The starting design was a 63-residue minibinder that laid its first strand alongside a strand of its target, phenol hydroxylase from Alphaproteobacteria, and flanked that pairing with two helices. All structures and binding effects described here were predicted by a model, and experiments might show something different.

The target sequence was: MIDEYDPYDRTLDIPDGRNCARVMGVKRNFFVEFEFVAGDPTLTVELVLPIAAFSEFCTVNDVLMLDSTSEEAHKDYEVLCREHGIVPGRPDELLAR

The starting binder sequence was: MKIRIFVFNEDDAEEMEELLEEFEEEIKENPDEPVVVAPIPGDFKDSEYPKEILRIIASLIKQ

Structure prediction before any mutation:
Amino acid sequence: MIDEYDPYDRTLDIPDGRNCARVMGVKRNFFVEFEFVAGDPTLTVELVLPIAAFSEFCTVNDVLMLDSTSEEAHKDYEVLCREHGIVPGRPDELLAR
Amino acid sequence: MKIRIFVFNEDDAEEMEELLEEFEEEIKENPDEPVVVAPIPGDFKDSEYPKEILRIIASLIKQ
């Protein structure tokens, strides 16, 4: 099964009715800063959580990981996850690659 | 309008205070943007900590 999506604009990939997170960056090598969508794409907030809390938050609430705001933010997030023994939640890697 | 929410438990309070100091100028420059600092009791793994975060968000949006 092959799914195609629009590579132009990642904001077009925000599904209605899902909790979604878009990583914005890492702060103090400990906190994840992210945009969160609580079921309605027009209702977004910015959250800052410790990495362990972010991991649990995404797991418990079935959060769909959107593309990060930049490649640098994504790489910083992956590095932080690796340093803490956490598997990063990404849409195309949610099932452990 | 952008709402910025800082969530932490008591074990992370010191690091969160240091992070808030880094954001202090940005907060002062944007007085119309709400900032919520939400300490949550419990441990990330042994409590309803992740669901409390959702409840906080829903409460803020429900307005």

At the center of the interface, binder Ile3, Ile5 and Val7 made backbone hydrogen bonds to the target strand at Glu46 and Val48. The binder's first helix placed Met16 and Leu19 against target Phe31 and presented Glu15, Glu18 and Glu22 to target Arg28. Its second helix used Pro50, Ile53, Leu54, Ile57 and Ile61 to cover a largely nonpolar target surface that included Phe36, Leu47, Leu49 and Phe57.

The first mutant, M16A, was disfavored by the calculation. Binder Met16 had rested against target Phe31, whereas alanine kept no stable contact with the target, and nearby binder Asp12 and Phe23 also lost some packing. A long, flexible methionine can mold itself to an aromatic ring that a lone methyl group probably could not reach. The starting design remained the parent sequence, meaning the best design so far and the basis of the next mutant.

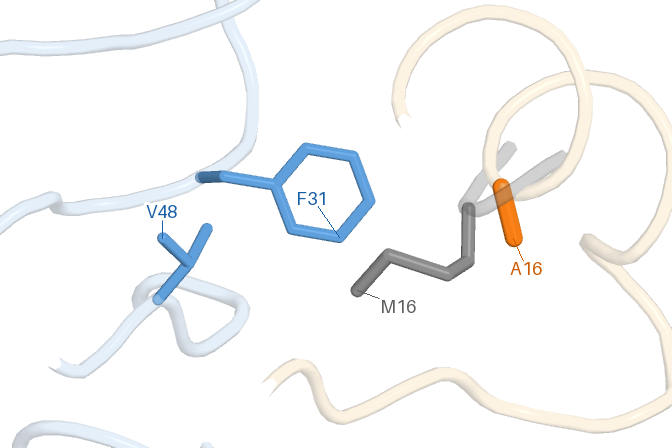
M16A is shown with the old side chain in gray, the new one in orange, and target Phe31 and Val48 in blue. Here and below, any dashes link polar atoms that lie close in one sampled model; some don't hold up in repeat predictions, and the text doesn't count them.

The calculation favored D12N. In the loop before the first helix, binder Asp12 had touched target Phe30 and Pro50, and asparagine retained only Phe30. Since no contact was gained, the benefit may have come from removing a charge: an amide of nearly the same size costs less than a carboxylate to shield from water beside nonpolar groups. D12N was carried forward.

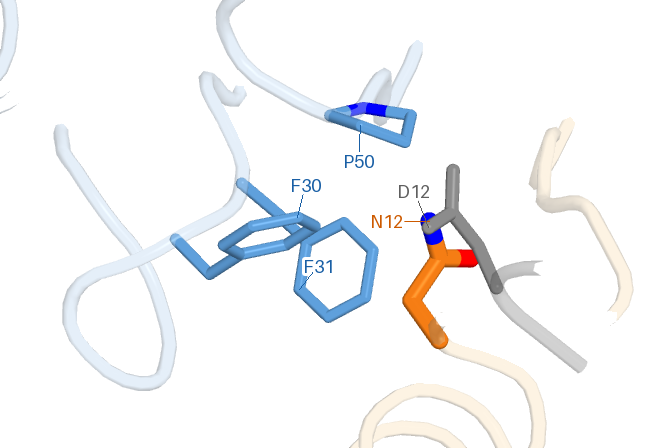
D12N is shown with target Phe30, Phe31 and Pro50.

F44L, in the loop before the second helix, was disfavored. Binder Phe44 had spanned target Pro50 and Ala53, but leucine reached only Pro50. Packing gained elsewhere did not compensate, which suggested that the broad ring covered this patch better than a smaller, branched side chain.

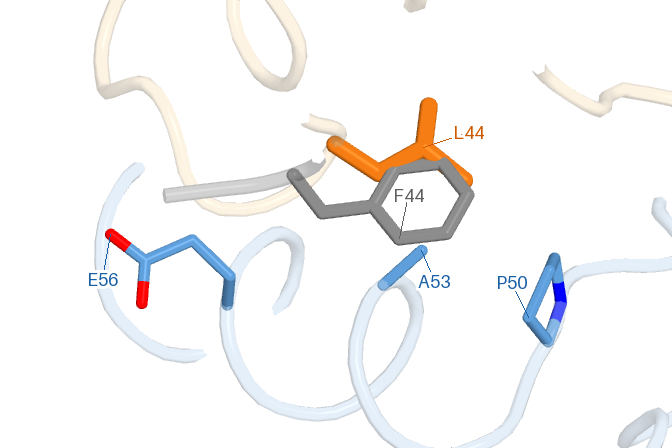
F44L appears beside target Pro50, Ala53 and Glu56.

At the amino terminus, M1S was strongly favored. Binder Met1 had only grazed target Thr44, and serine had no persistent partner. Elsewhere, binder Ile5, Glu22 and Ser47 gained packing against target Val45, Arg28 and Val60, respectively, while binder Ile3 lost a backbone hydrogen bond to target Thr44 and binder Tyr49 left target Ala53. A small polar residue may suit an exposed chain end, but these contacts did not account for so large a gain. Ser1 joined Asn12 in the parent sequence.

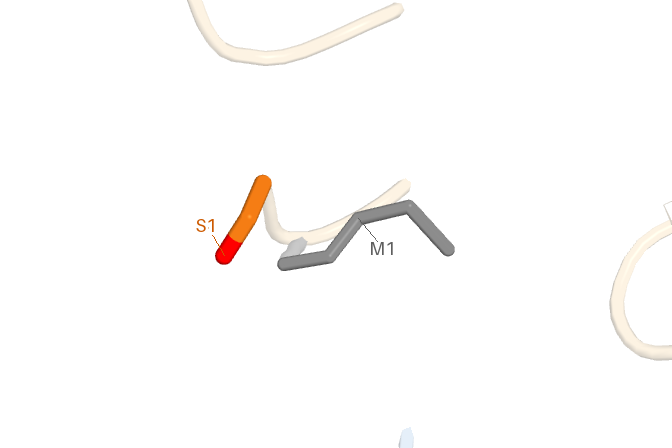
M1S is shown with no target residue near enough to draw.

The replacement I53L was disfavored by the calculation. Leucine met target Leu49 and Phe57, just as binder Ile53 had, but binder Phe44 shifted from target Pro50 and Ala52 to Glu56. Moving the side chain's branch point may have disturbed the fit of the neighboring loop, even though volume and hydrophobicity were conserved.

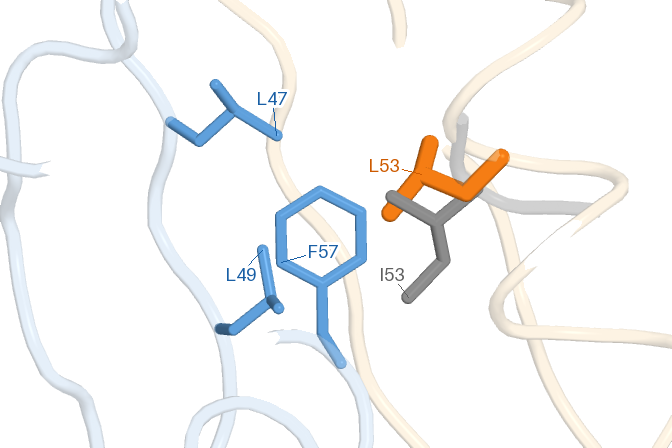
I53L is shown among target Leu47, Leu49 and Phe57.

E21A, in the first helix, was also disfavored. Neither side chain engaged the target consistently, so the cause was presumably indirect. In the mutant, binder Ser47 lost contact with target Val60, and binder Asp46 gained a backbone hydrogen bond to target Glu56 at the possible cost of bringing like charges together.

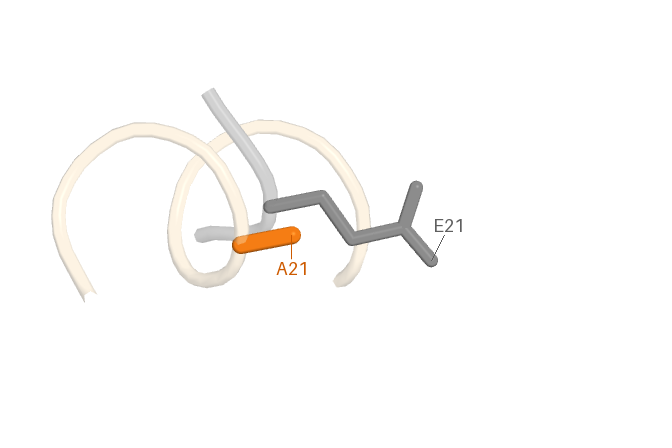
E21A appears without target residues, none being close enough to draw.

A mutant combining E15D, E18G, E22G and K45R was strongly disfavored. In the parent sequence, Glu18 and Glu22 had formed salt bridges with target Arg28, Glu15 had leaned on target Phe31, and Lys45 had brushed target Glu56. The mutant could not be placed reliably on the target. The glycines removed the carboxylates that paired with the arginine and probably loosened the helix as well, although no single replacement could be blamed.

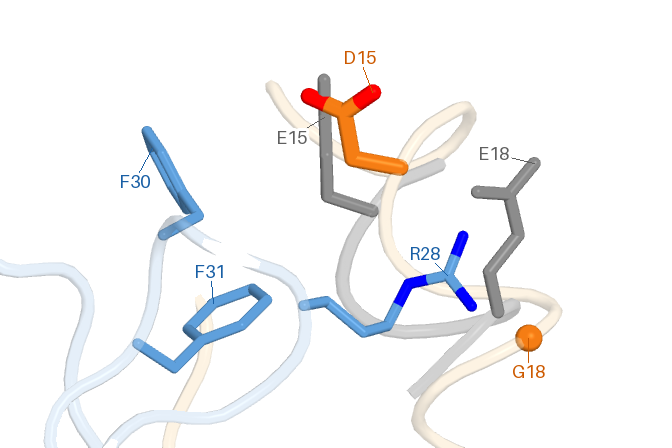
E15D and E18G are shown with target Arg28, Phe30 and Phe31.

The calculation disfavored P34K. This binder loop position had no lasting contact with the target as either proline or lysine, and the minor packing shifts elsewhere offered no clear explanation. Proline restricts the backbone, so it may have helped the loop hold its shape.

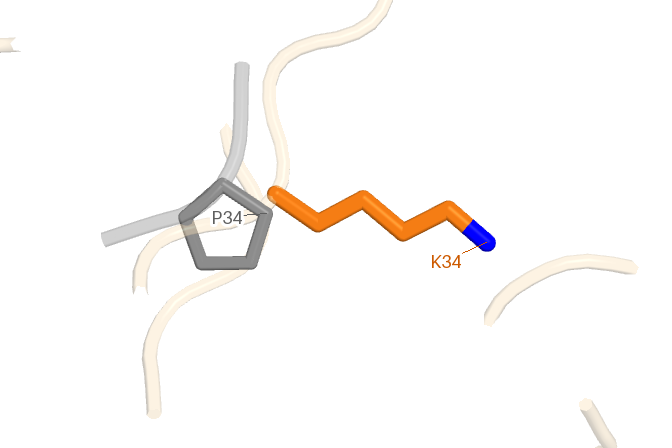
P34K is shown with no target residue in drawing range.

In the second helix, L54I was strongly disfavored. Binder Leu54 had lain against target Phe36 and Asn61, and isoleucine kept these partners while adding Phe57. Farther along the helix, however, binder Ile57 lost target Phe57 and binder Ile61 lost target Val45. Isoleucine branches next to the backbone, and that bulk may have unseated the rest of the helix. A new contact at the replaced position was therefore a poor guide to the overall fit.

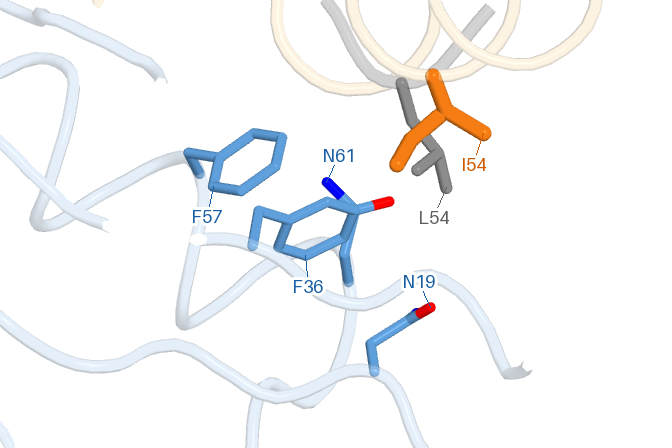
L54I appears with target Asn19, Phe36, Phe57 and Asn61.

L19V left the calculation essentially indifferent. Binder Leu19 had contacted target Lys27, Arg28 and Phe31, and the shorter valine gave up Arg28. Some packing was lost elsewhere too, while binder Ser1 and Ile3 gained backbone hydrogen bonds to target Thr44. Gains and losses apparently balanced, and the parent sequence kept its leucine.

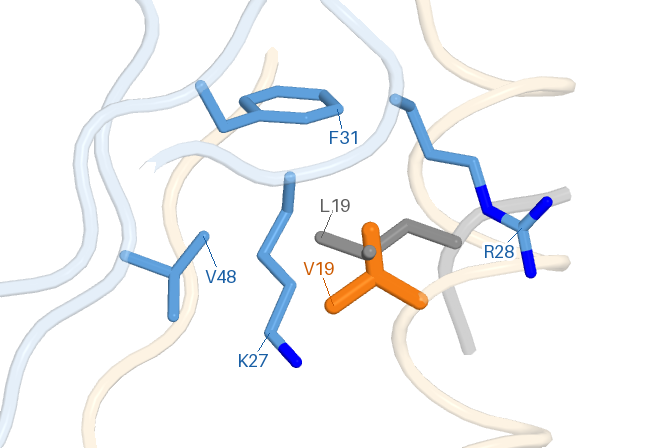
L19V is shown with target Lys27, Arg28, Phe31 and Val48.

Together, I5F, F6R, E18M and F23W were strongly disfavored, and no dependable bound arrangement emerged. Binder Ile5 had fitted against target Val45 and Leu47, and binder Phe6 against target Val48. In the first helix, Glu18 had paired with target Arg28 and Phe23 had rested on target Lys27. Extra bulk and a new charge in the paired strand could have spoiled the fit, as could the lost salt bridge, but their effects could not be separated.

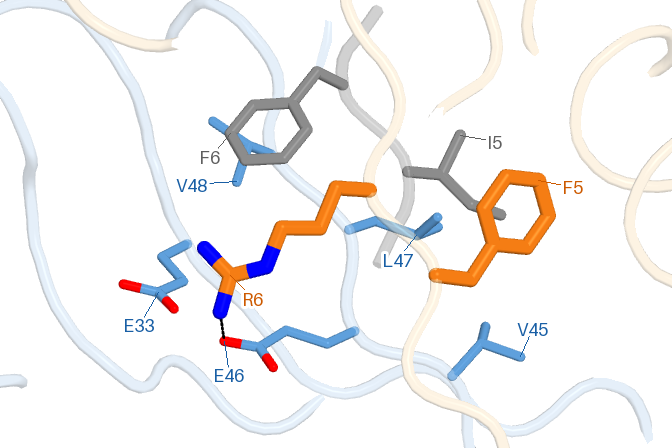
I5F and F6R are shown with target Glu33, Val45, Glu46, Leu47 and Val48.

The combination of I5N, F6Y, L19R and F23L was likewise strongly disfavored. Its position on the target was too uncertain for new contacts to be assigned. Asparagine would have put a polar amide where binder Ile5 met target Val45 and Leu47, and arginine would have put a positive charge where binder Leu19 met target Lys27 and Arg28. Either mismatch was a plausible cause, and the other replacements may have contributed.

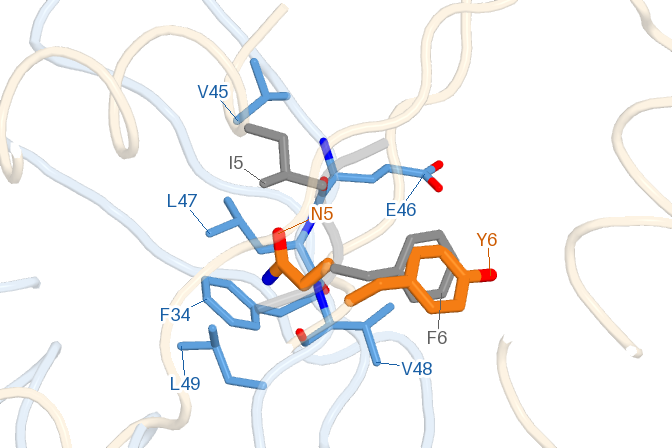
I5N and F6Y, with the mutant superimposed on the earlier design's pose, appear beside target Phe34, Val45, Glu46, Leu47, Val48 and Leu49.

E15A was disfavored by the calculation. Alanine still touched target Phe31, as binder Glu15 had, but the packing around that ring changed: binder Asn12 gained contact with it and binder Leu19 lost contact. The longer glutamate may have supported a better arrangement, and its charge may have complemented nearby target Arg28.

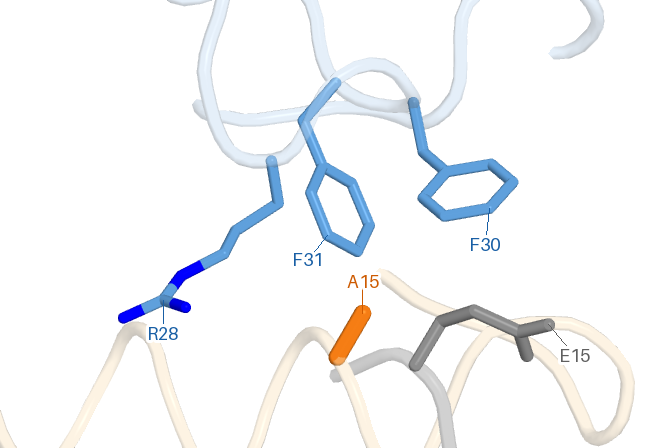
E15A is shown beside target Arg28, Phe30 and Phe31.

The mutant carrying I5E, N12Q, L19W and L54I was strongly disfavored and yielded no trustworthy model of the complex. It altered binder residues that had faced target Val45 and Leu47, Phe30, Phe31 and Phe36, respectively. Glutamate would probably have been costly to bury in the nonpolar site of binder Ile5, but L54I had been strongly disfavored alone, so the outcome could not be assigned to the charge.

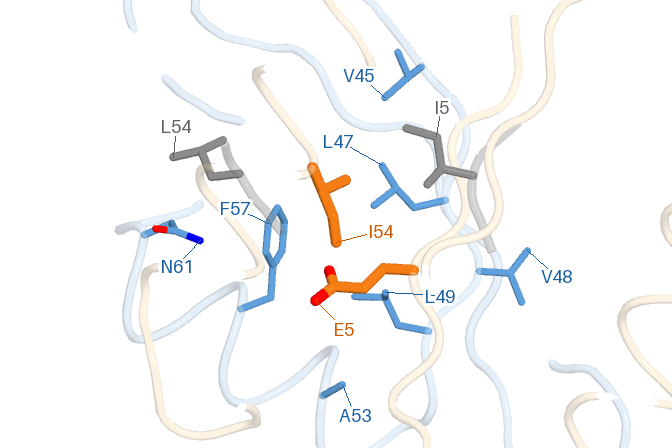
I5E and L54I, with the mutant overlaid on the earlier design's pose, are shown with target Val45, Leu47, Val48, Leu49, Ala53, Phe57 and Asn61.

The calculation disfavored I53V. Binder Ile53 had bridged target Leu49 and Phe57, whereas valine, one carbon smaller, reached only Phe57. Taken with I53L, this suggested that the site preferred both the length and the branching pattern of isoleucine.

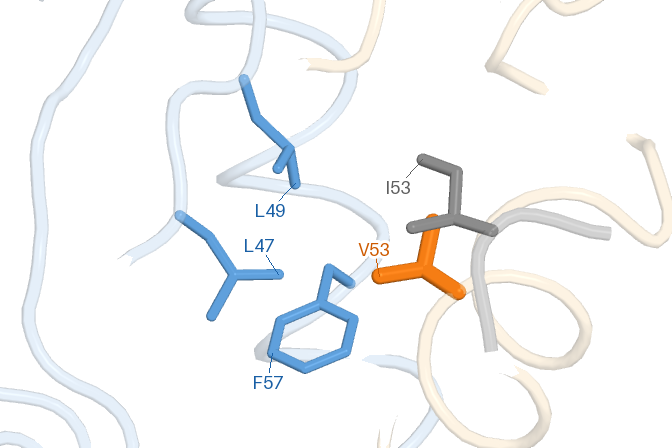
I53V appears among target Leu47, Leu49 and Phe57.

Near the start of the second helix, P50W was disfavored. Binder Pro50 had nestled against target Glu56, Phe57 and Val60, with a backbone hydrogen bond to target Asn61. Tryptophan spread farther, to target Leu49 and Ala53, but the hydrogen bond disappeared, and binder Ser47 and Lys51 lost contact with target Val60. The large ring may have prevented the close approach that proline allowed.

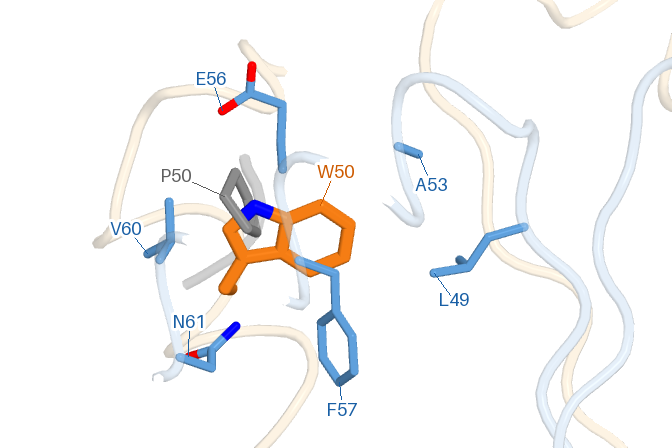
P50W is shown with target Leu49, Ala53, Glu56, Phe57, Val60 and Asn61.

A mutant combining F8Y, L19V, A58L and K62N was favored by the calculation. Binder Phe8 had made no sustained contact with the target, but tyrosine settled against target Phe31. Binder Val19 kept that same ring as a partner while releasing target Lys27 and Arg28, and binder positions 58 and 62 had no regular target contact before or after. Binder Ser1 and Ile3 again gained backbone hydrogen bonds to target Thr44. Because L19V alone had been neutral, the benefit probably involved the other replacements, perhaps through the new aromatic contact, although none was tested separately. All four entered the parent sequence.

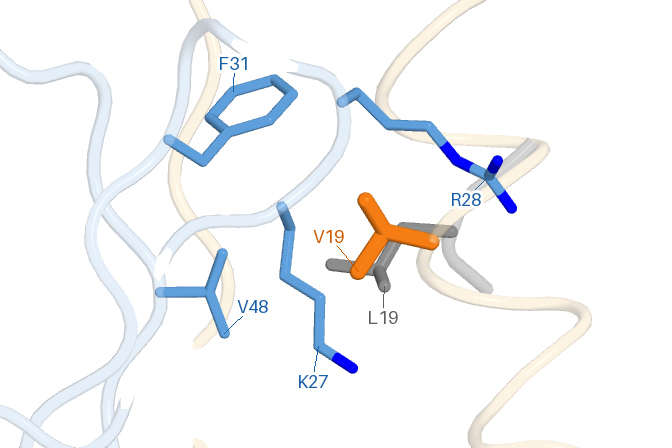
L19V, with the old binder superimposed on the new pose, is shown with target Lys27, Arg28, Phe31 and Val48.

Against this new parent sequence, I3V was disfavored. Valine preserved the backbone hydrogen bonds of binder Ile3 to target Thr44 and Glu46, but its side chain met target Leu43 instead of Val45. Binder Ile57 gained contact with target Val45, apparently without making up the difference. With the strand pairing intact, poorer side-chain packing was the likely cause.

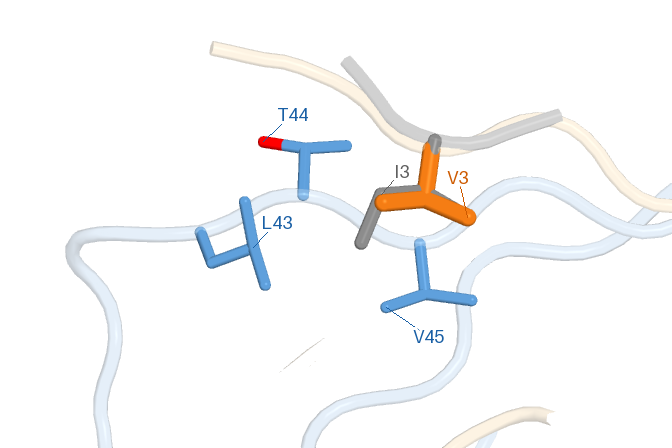
I3V appears with target Leu43, Thr44 and Val45.

The best design overall thus carried M1S, F8Y, D12N, L19V, A58L and K62N. The calculation strongly favored it over the starting design, and its interface was predicted with confidence.

Its sequence was: SKIRIFVYNEDNAEEMEEVLEEFEEEIKENPDEPVVVAPIPGDFKDSEYPKEILRIILSLINQ

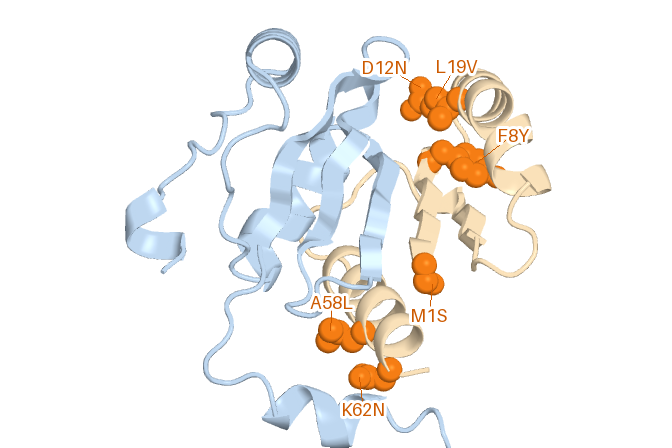
The whole final complex is shown with the target in pale blue, the binder in pale orange, and side chains that differ from the start as orange spheres.

For this target, the predictions favored a binder strand that paired its backbone with target Thr42 through Val48 and offered nonpolar side chains at binder Ile3, Ile5, Phe6 and Val7. On one side, the preferred design surrounded target Phe31 with binder Tyr8, Glu15, a long Met16 and an aliphatic residue at position 19, and it met target Arg28 with acidic side chains at binder positions 18 and 22. On the other side, shape appeared to matter as much as hydrophobicity: the binder did best with aromatic Phe44, compact Pro50, isoleucine at 53 and leucine at 54, while Ile57 and Ile61 completed the nonpolar face. At the edges, the predictions preferred a small polar residue at binder position 1 and a neutral amide at 12.

The predictions disfavored shortening the binder side chains at positions 3, 15, 16, 44 and 53, interchanging leucine and isoleucine at 53 or 54, and placing tryptophan at 50. Even binder Glu21 and Pro34, which lacked stable target contacts, were better retained. Combinations that put bulky, polar or charged residues at binder position 5, or glycines in place of the glutamates facing target Arg28, left no reliable predicted complex.